Mutating a nanobody against a bacterial BON domain-containing protein

The target is a BON domain-containing protein from bacteria, and the sequence used here may be just one domain of it.

Target sequence: MKGKLEIKVEGILDIKWQDWFDGMAISYERDNTVLVGTVSDESHLHGILNRIRDLNLKLISVNPHEEN

Starting nanobody (VHH) sequence: QLQLVESGGGLVQAGGSLRLSCTASGRLGLAGWFRQGPGKEREFVASIIWSAGRTYYADSVKGRFTISRDNAKNTLYLQMNSLKSEDTAVYYCAKASPGRYSSPSNGGYDVDVWGKGTRVTVSS

The two are predicted to dock like this:
């Protein structure tokens, strides 16, 4: 999967965790964190999902990011 | 059910060193050490992201304490050097996740599983 994605995880992550997520920016939606960024290939996406798992976080969704 | 067992606590003179161990029965991911001194709330000491070995420390212990892990033994360590009387506490191993509004070095982690604790007493 390639392109700009929104990856939502449960909870509010302090901005200082952003550098853990390799090229993804932290934003917020209600009481959740949304990682937003461009994913170059499937290996890159898998790496970001592994970083979510490494922090024992709960993944909510992975969706295309559409700028409207 | 994940179990965490700490060991290595004891009585030590100020300026001395002590190494704590925590053996886990399963995967930790983000893990750390917390402590509770007499009459105080439990506070963050150090954390490690298991896969990368990236570490974070509370300001009060930075430069004196070192968190590490051993994959083969599935064991988390806390090396404590230059110990002070204010380091006297029960130390807890924990499996954690970033809590609401937590930063990597501020504490505020949500703790999924606590260890039983090991007591460290630093005498003057």
């Amino acid at each position: 999967m390639k392109g700009k994605l929104e990856i939502k995880v449960e909870g509010i992550l302090d901005i200082k965790w952003q550098d853990w997520f390799d090229g993804m920016a932290i934003s917020y939606e209600r009481d959740n964190t949304v990682l937003v960024g461009t994913v170059s290939d499937e290996s890159h996406l898998h790496g970001i999902l592994n970083r979510i798992r490494d922090l024992n976080l709960k993944l909510i969704s992975v969706n295309p990011h559409e700028e409207n | 059910q994940l179990q965490l067992v700490e060991s290595g606590g004891g009585l030590v003179q100020a300026g001395g060193s002590l190494r704590l161990s925590c053996t886990a029965s399963g995967r930790l991911g983000l893990a750390g050490w917390f402590r509770q001194g007499p009459g105080k709330e439990r506070e963050f000491v150090a954390s490690i992201i298991w896969s990368a070995g990236r570490t974070y420390y509370a300001d009060s212990v930075k430069g004196r304490f070192t968190i590490s892990r051993d994959n083969a033994k599935n064991t988390l360590y806390l090396q404590m050097n230059s110990l002070k009387s204010e380091d006297t506490a029960v130390y807890y191993c924990a499996k954690a996740s970033p809590g609401r509004y937590s930063s990597p070095s501020n504490g505020g982690y949500d703790v999924d599983v606590w260890g039983k604790g090991t007591r460290v007493t630093v005498s003057s």

The site on the target combines helical residues (W17, D19, W20, R53, D54 and L55), loop residues (G11 to D14, N56 and L57) and the strand residue E10. Numbering runs sequentially along each chain and follows no antibody scheme. All structures and outcomes here come from computed predictions of the interface, not from measurements. Each variant is made from the reference, meaning the best design so far, and is compared with it.

1. In the starting binder, L28 hydrogen-bonds through its backbone to target N56, G99 grazes target I12, and Y101 grazes target I12 and D14. Does L28E+G99K+Y101G hurt binding? Yes, predicted binding suffers badly, and the starting design remains the reference. The variant cannot be placed reliably on the target. Two new charges and the loss of an aromatic ring could each unsettle the binding loops, but their effects cannot be separated here.

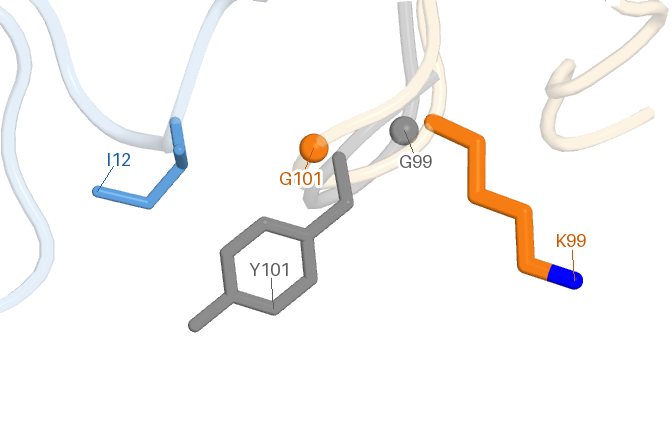
Binder mutations Y101G and G99K near target I12, with old side chains in gray, new ones in orange and target residues in blue. In every panel, a dashed line is a polar contact in that particular model; a bond that most other predictions lack is treated as absent in the text.

2. Binder R27 forms a salt bridge with target D54 and lies against target R53, despite their like charges. For R27Q, in which direction does binding move, if at all? Downward: predicted binding deteriorates. Q27 keeps no stable contact with the target, which suggests that the salt bridge and packing are worth more than relief from the neighbouring positive charge.

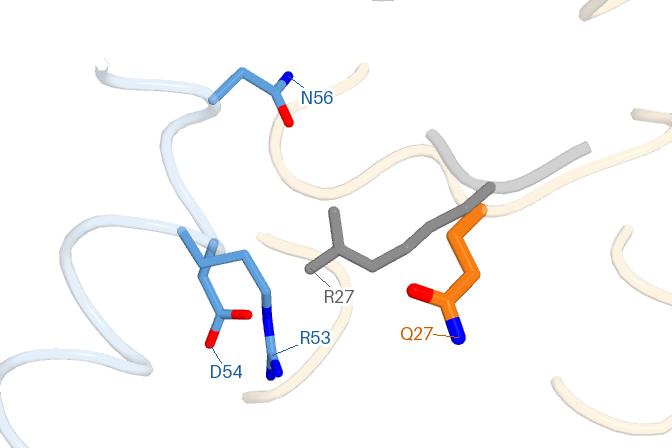
Binder mutation R27Q with target R53, D54 and N56.

3. Binder K95, at the base of CDR3, only brushes target N56. Does K95Q cost anything in binding? Yes, binding is predicted to fall. Q95 still brushes N56, but binder L28 and L30 lose their backbone hydrogen bonds to it, and binder S103 no longer rests on target K16. The lysine may therefore matter indirectly, by helping to position the binding loops.

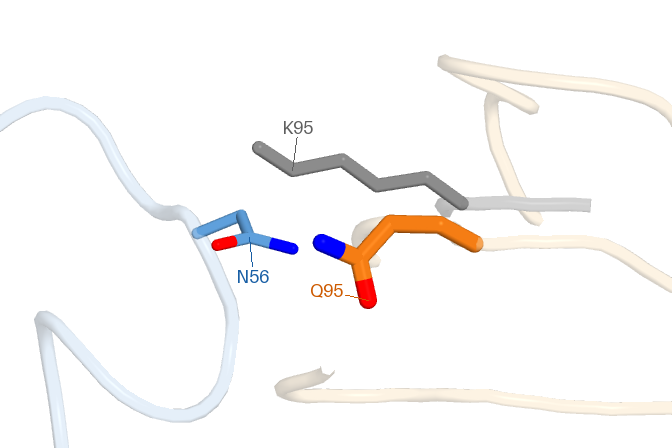
Binder mutation K95Q beside target N56.

4. Binder R54 forms a salt bridge with target D19, rests on target W20 and sits near the like-charged target R51. Binder P98 nestles among target L13, W17, L55 and L57, and the backbone of binder S102 hydrogen-bonds to W17. What verdict would you give R54N+P98Q+S102Y? Strongly unfavourable: modelled binding drops steeply, and no dependable bound arrangement emerges. Losing a salt bridge while putting a polar group into a hydrophobic patch is a plausible cause, though no single mutation can be blamed.

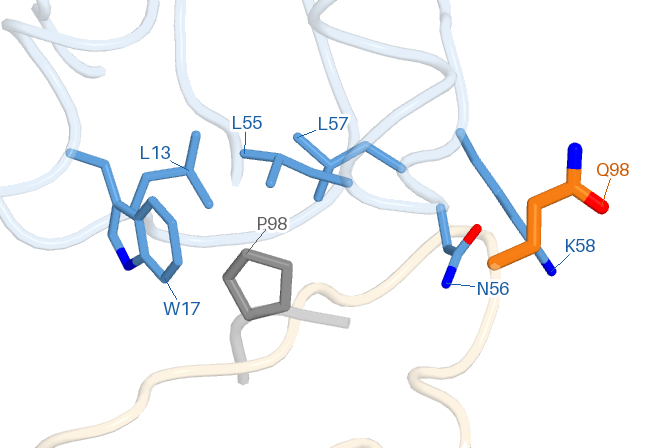
Binder mutation P98Q, overlaid on the earlier design's pose, with target L13, W17, L55, N56, L57 and K58.

5. Binder L28, in CDR1, meets target N56 through a backbone hydrogen bond. Does binding survive L28N intact? No, it is predicted to weaken. N28 makes only glancing contact with N56, and binder L30 also loses its backbone bond to that residue. The leucine side chain probably helps shape the loop, so even a backbone contact can depend on which residue supplies it.

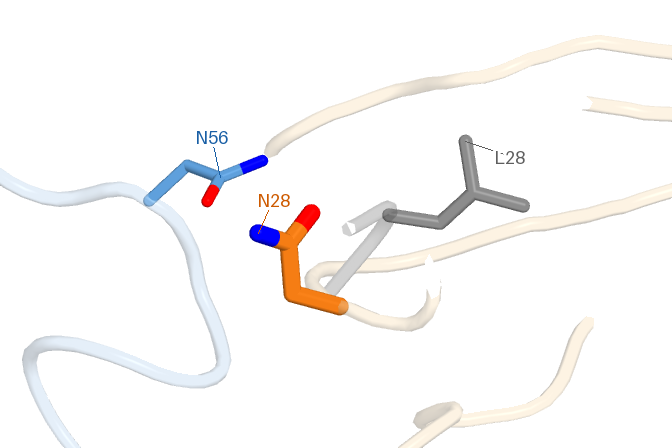
Binder mutation L28N beside target N56.

6. Binder L30 lies against target L55, while its backbone hydrogen-bonds to target N56 and to the backbone of target D54. Does L30D leave binding better or worse than in the reference? Far worse, by prediction, with no trustworthy placement on the target. Aspartate removes a hydrophobic contact and brings a negative charge near target D54, and either could be costly.

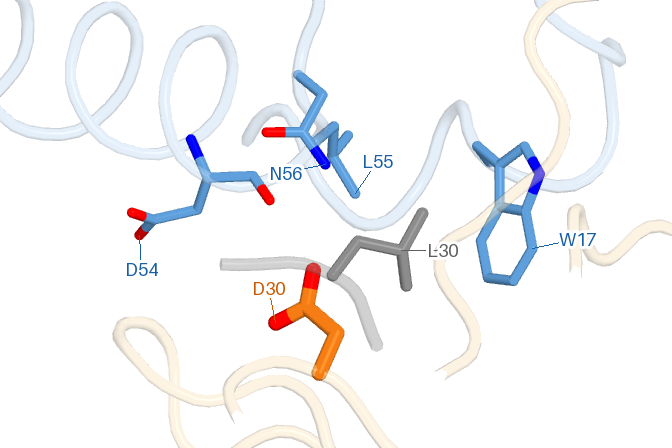
Binder mutation L30D with target W17, D54, L55 and N56.

7. K95N puts a short, neutral amide in place of the binder lysine that skims target N56. Does it hurt binding? Yes, computed binding suffers severely, and the complex is too uncertain to read contacts from. Both amides tried here do harm, the shorter one more so, which suggests that lysine's reach and charge support the loops in a way its slight target contact does not reveal.

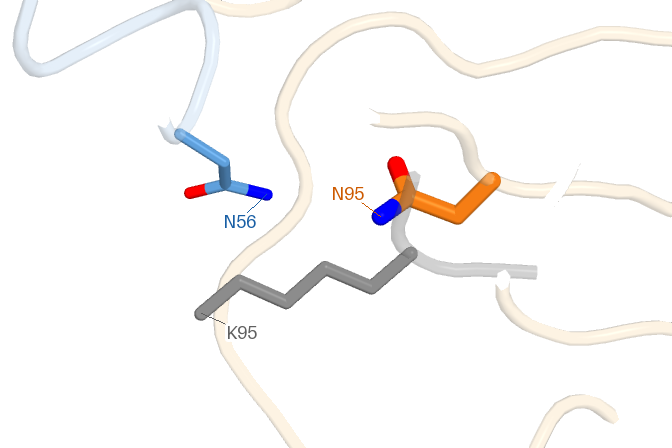
Binder mutation K95N beside target N56.

8. Binder S102 uses its backbone to hydrogen-bond with target W17. Which way, if either, does S102T shift binding? Neither way: predicted binding is about the same, and the reference keeps serine. T102 makes the same backbone bond, so the extra methyl group seems to be accommodated without adding anything useful.

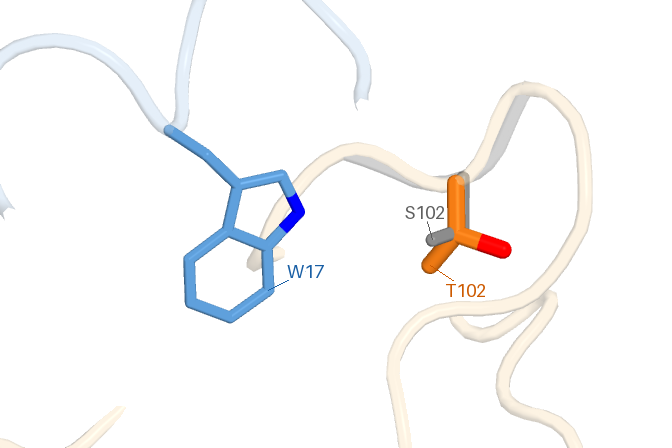
Binder mutation S102T beside target W17.

9. Binder S51 hydrogen-bonds to target D54, binder P98 sits against target L13, W17, L55 and L57, and binder Y101 grazes target I12 and D14. Does S51T+P98E+Y101R cost anything? Yes, some predicted binding is lost. T51 keeps its hydrogen bond and adds packing against D54, while R101 only brushes target E10. E98 retains contact with L13 and W17 and hydrogen-bonds to W17 and the L55 backbone, but it gives up packing on L55 and L57 and approaches the like-charged target D14. Elsewhere, binder I49 gains contact with target W17 and D54, and binder R100 loses its salt bridge to target D31. An acid in the hydrophobic patch may outweigh the new bonds, although this variant does not isolate it.

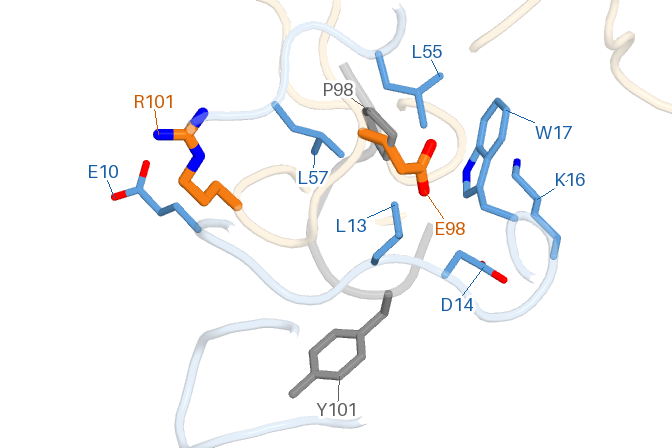
Binder mutations P98E and Y101R with target E10, L13, D14, K16, W17, L55 and L57.

10. Binder R27 pairs with target D54 and leans on target R53, binder L30 engages target D54, L55 and N56, and the backbone of binder A96 hydrogen-bonds to N56. What is your verdict on R27Q+L30S+A96R? Very unfavourable: expected binding plunges, and no convincing complex is found. R27Q is already harmful alone. A small polar residue at 30 and a long charged one at 96 may add to the damage.

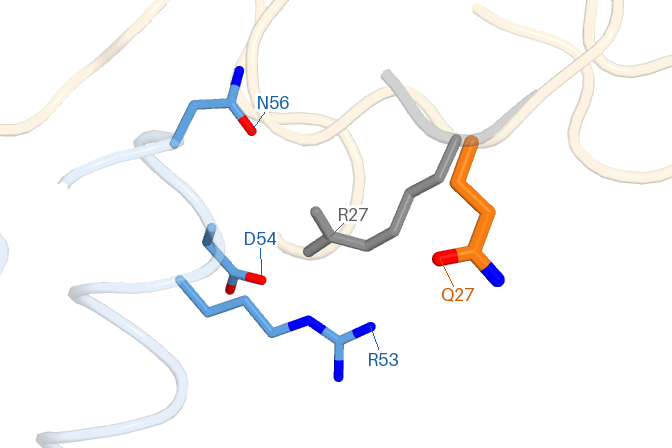
Binder mutation R27Q, overlaid on the earlier design's pose, with target R53, D54 and N56.

11. A96W places a large aromatic ring on a binder residue whose backbone hydrogen-bonds to target N56. Does binding come through intact? No, it weakens greatly in the prediction, and the binder finds no reliable position. Tryptophan is probably too bulky for this part of CDR3 and may displace the backbone that meets N56.

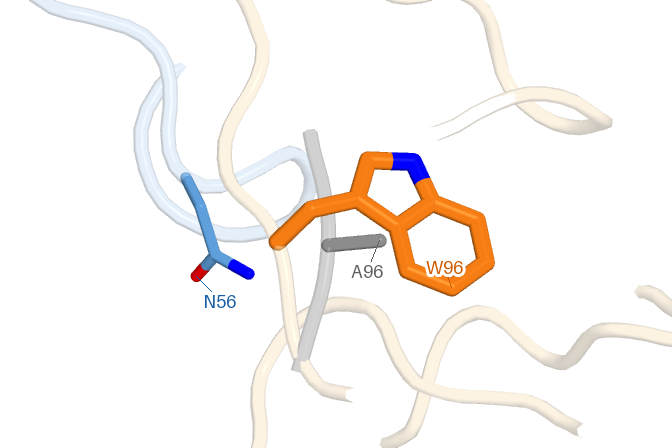
Binder mutation A96W, overlaid on the earlier design's pose, with target N56.

12. L30V shortens the binder leucine that rests on target L55 and makes backbone bonds with target D54 and N56. Is binding better or worse than in the reference? It is predicted to be worse, and the bound arrangement is uncertain. The loss is smaller than with aspartate, so hydrophobic character seems to help, but leucine's length and shape appear to matter too.

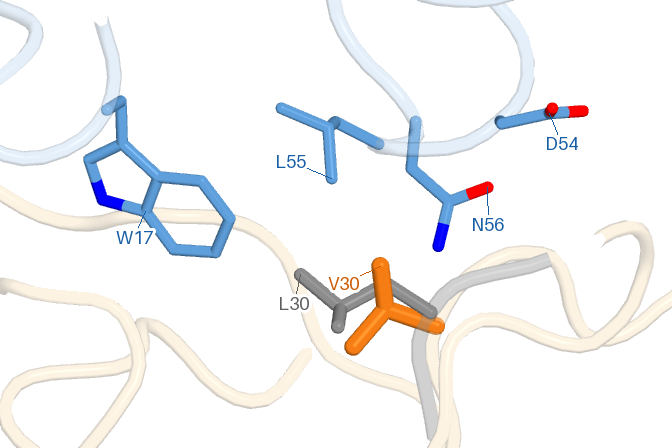
Binder mutation L30V with target W17, D54, L55 and N56.

13. A96V gives a small branched side chain to the binder alanine whose backbone bonds to target N56. Does it hurt binding? No, it is predicted to help, and this variant becomes the reference. V96 keeps the same bond and adds no target contact, so the contacts do not explain the gain. Valine may steady the loop by filling a space too small for tryptophan.

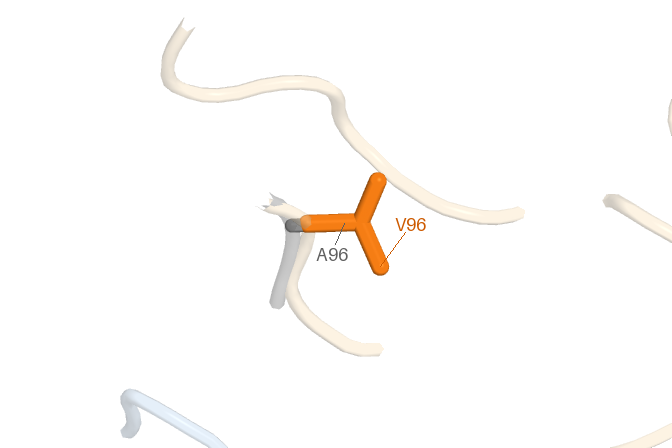
Close-up of binder mutation A96V.

14. Binder G99 has no side chain and just reaches target I12. For G99I, what is the direction of any change in binding? Upward: modelled binding improves, and G99I joins A96V in the reference. I99 lies against target G11 and I12, and binder R100 gains a backbone-to-backbone hydrogen bond with I12. Isoleucine likely supplies nonpolar surface while restraining a flexible stretch of CDR3 alongside the target loop.

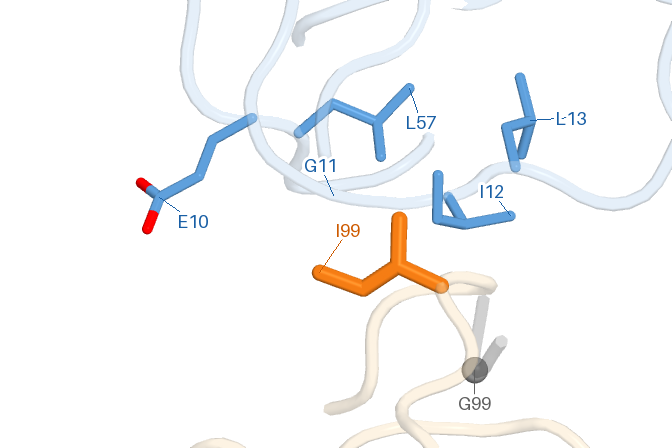
Binder mutation G99I with target E10, G11, I12, L13 and L57.

15. Binder S97 rests against target N56, whereas binder N106 and D110 have no lasting contact with the target. Does S97T+N106T+D110Y carry a cost in binding? No, it gains predicted binding, and all three mutations enter the reference. T97 hydrogen-bonds to the backbone of N56 and packs against both N56 and target L57. Threonine's hydroxyl and methyl groups seem suited to this mixed surface, but T106 and Y110, though still without stable target contacts, could contribute indirectly.

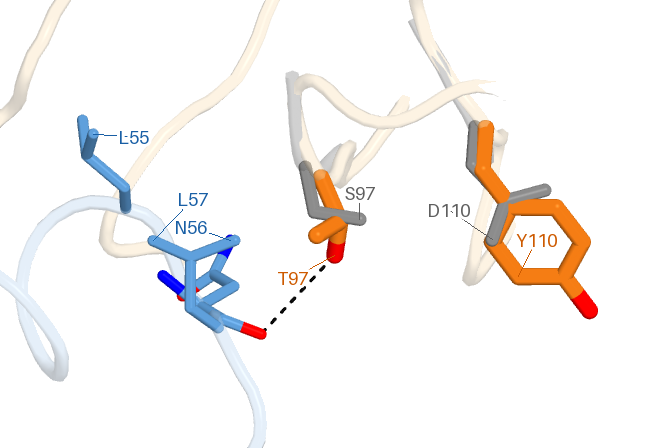
Binder mutations S97T and D110Y with target L55, N56 and L57.

16. Binder I99 lies against target G11 and I12. What verdict does I99F earn? Unfavourable: computed binding goes down, and isoleucine stays. F99 packs only against G11, and binder T97 loses its hydrogen bond to target N56 and its contact with target L57. Binder R100 and Y101 now lean on I12, and R100 also on target D14, evidently without making up the difference. The larger, flat ring seems to rearrange the loop.

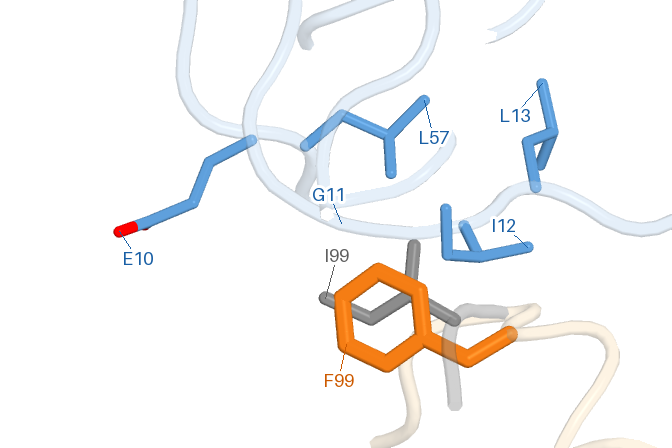
Binder mutation I99F with target E10, G11, I12, L13 and L57.

17. Binder D112 makes only faint contact with target N56. Does binding survive D112N intact? Yes, predicted binding is essentially unchanged, and the reference keeps aspartate. N112 has no persistent target contact, suggesting that the charge at this peripheral position matters little.

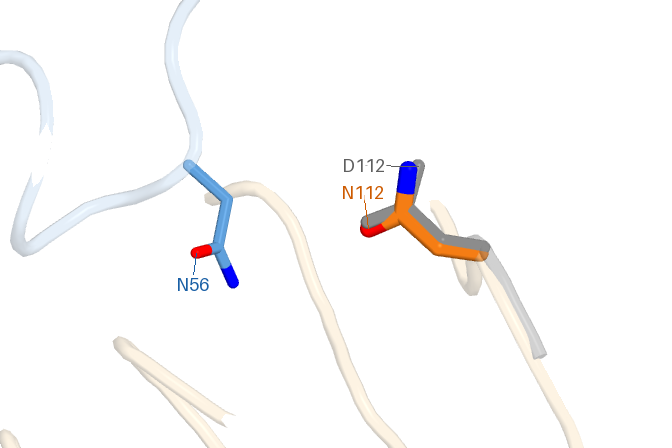
Binder mutation D112N with target N56.

18. In the reference, binder Y101 now skims target E10 and G11. Does Y101H leave binding better or worse? Neither: the predictions are about equal, and tyrosine is retained. H101 has no regular contact with the target, and binder I49 loses its packing against target W17 at no clear cost. Position 101 appears to lie at the rim of the interface, where either ring will do.

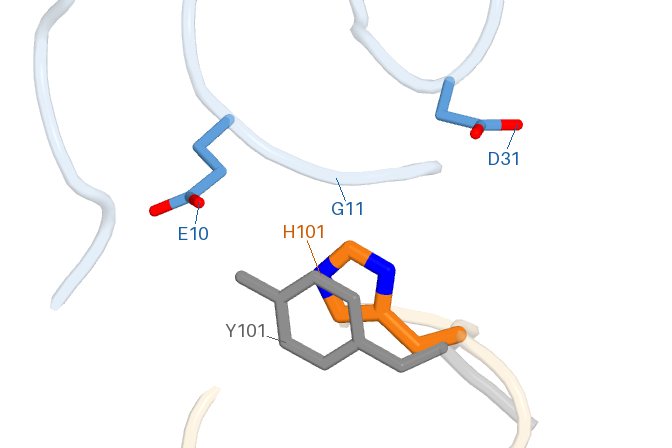
Binder mutation Y101H with target E10, G11 and D31.

The best design overall is variant 15, which carries A96V+S97T+G99I+N106T+D110Y relative to the start. Its predicted binding is far better than that of the starting nanobody, and its interface is modelled with confidence.

Final sequence: QLQLVESGGGLVQAGGSLRLSCTASGRLGLAGWFRQGPGKEREFVASIIWSAGRTYYADSVKGRFTISRDNAKNTLYLQMNSLKSEDTAVYYCAKVTPIRYSSPSTGGYYVDVWGKGTRVTVSS

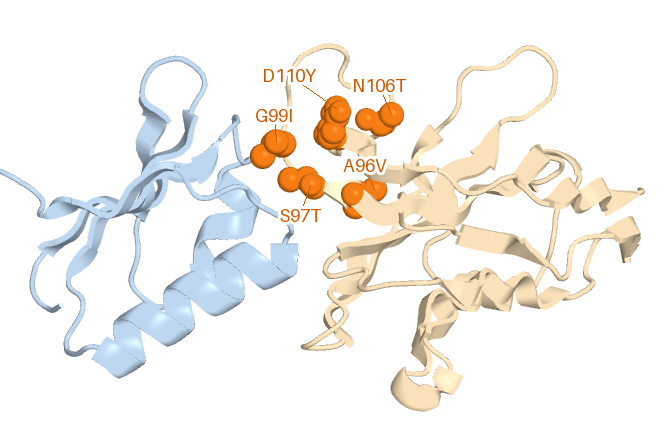
The whole final complex, with the target in pale blue, the binder in pale orange and the side chains that differ from the start as orange spheres.

The predictions favor a binder that holds the target segment from R53 to L57 with both CDR1 and CDR3. In CDR1, that means arginine at 27 to pair with target D54, and leucines at 28 and 30, whose backbones bond to target N56, with L30 also covering target W17 and L55. In CDR3, they favor lysine at 95, apparently as a support, followed by compact side chains: valine at 96, proline at 98 against target L13, W17 and L55, and isoleucine at 99 against target G11 and I12. Threonine at 97 fits target N56 and L57, though positions 97 and 98 are only ever changed alongside others.

The target's W17 and W20 are further covered by binder I49, A52, R54, Y56 and Y109, while binder R54 pairs with target D19 and binder S51 hydrogen-bonds to target D54. None of these binder positions is tested alone. Conservative changes at binder 101, 102 and 112 make little predicted difference. The predictions argue against amides at 27, 28 or 95, an acidic or shorter side chain at 30, large aromatic rings at 96 or 99 and, less certainly, polar or charged replacements for P98.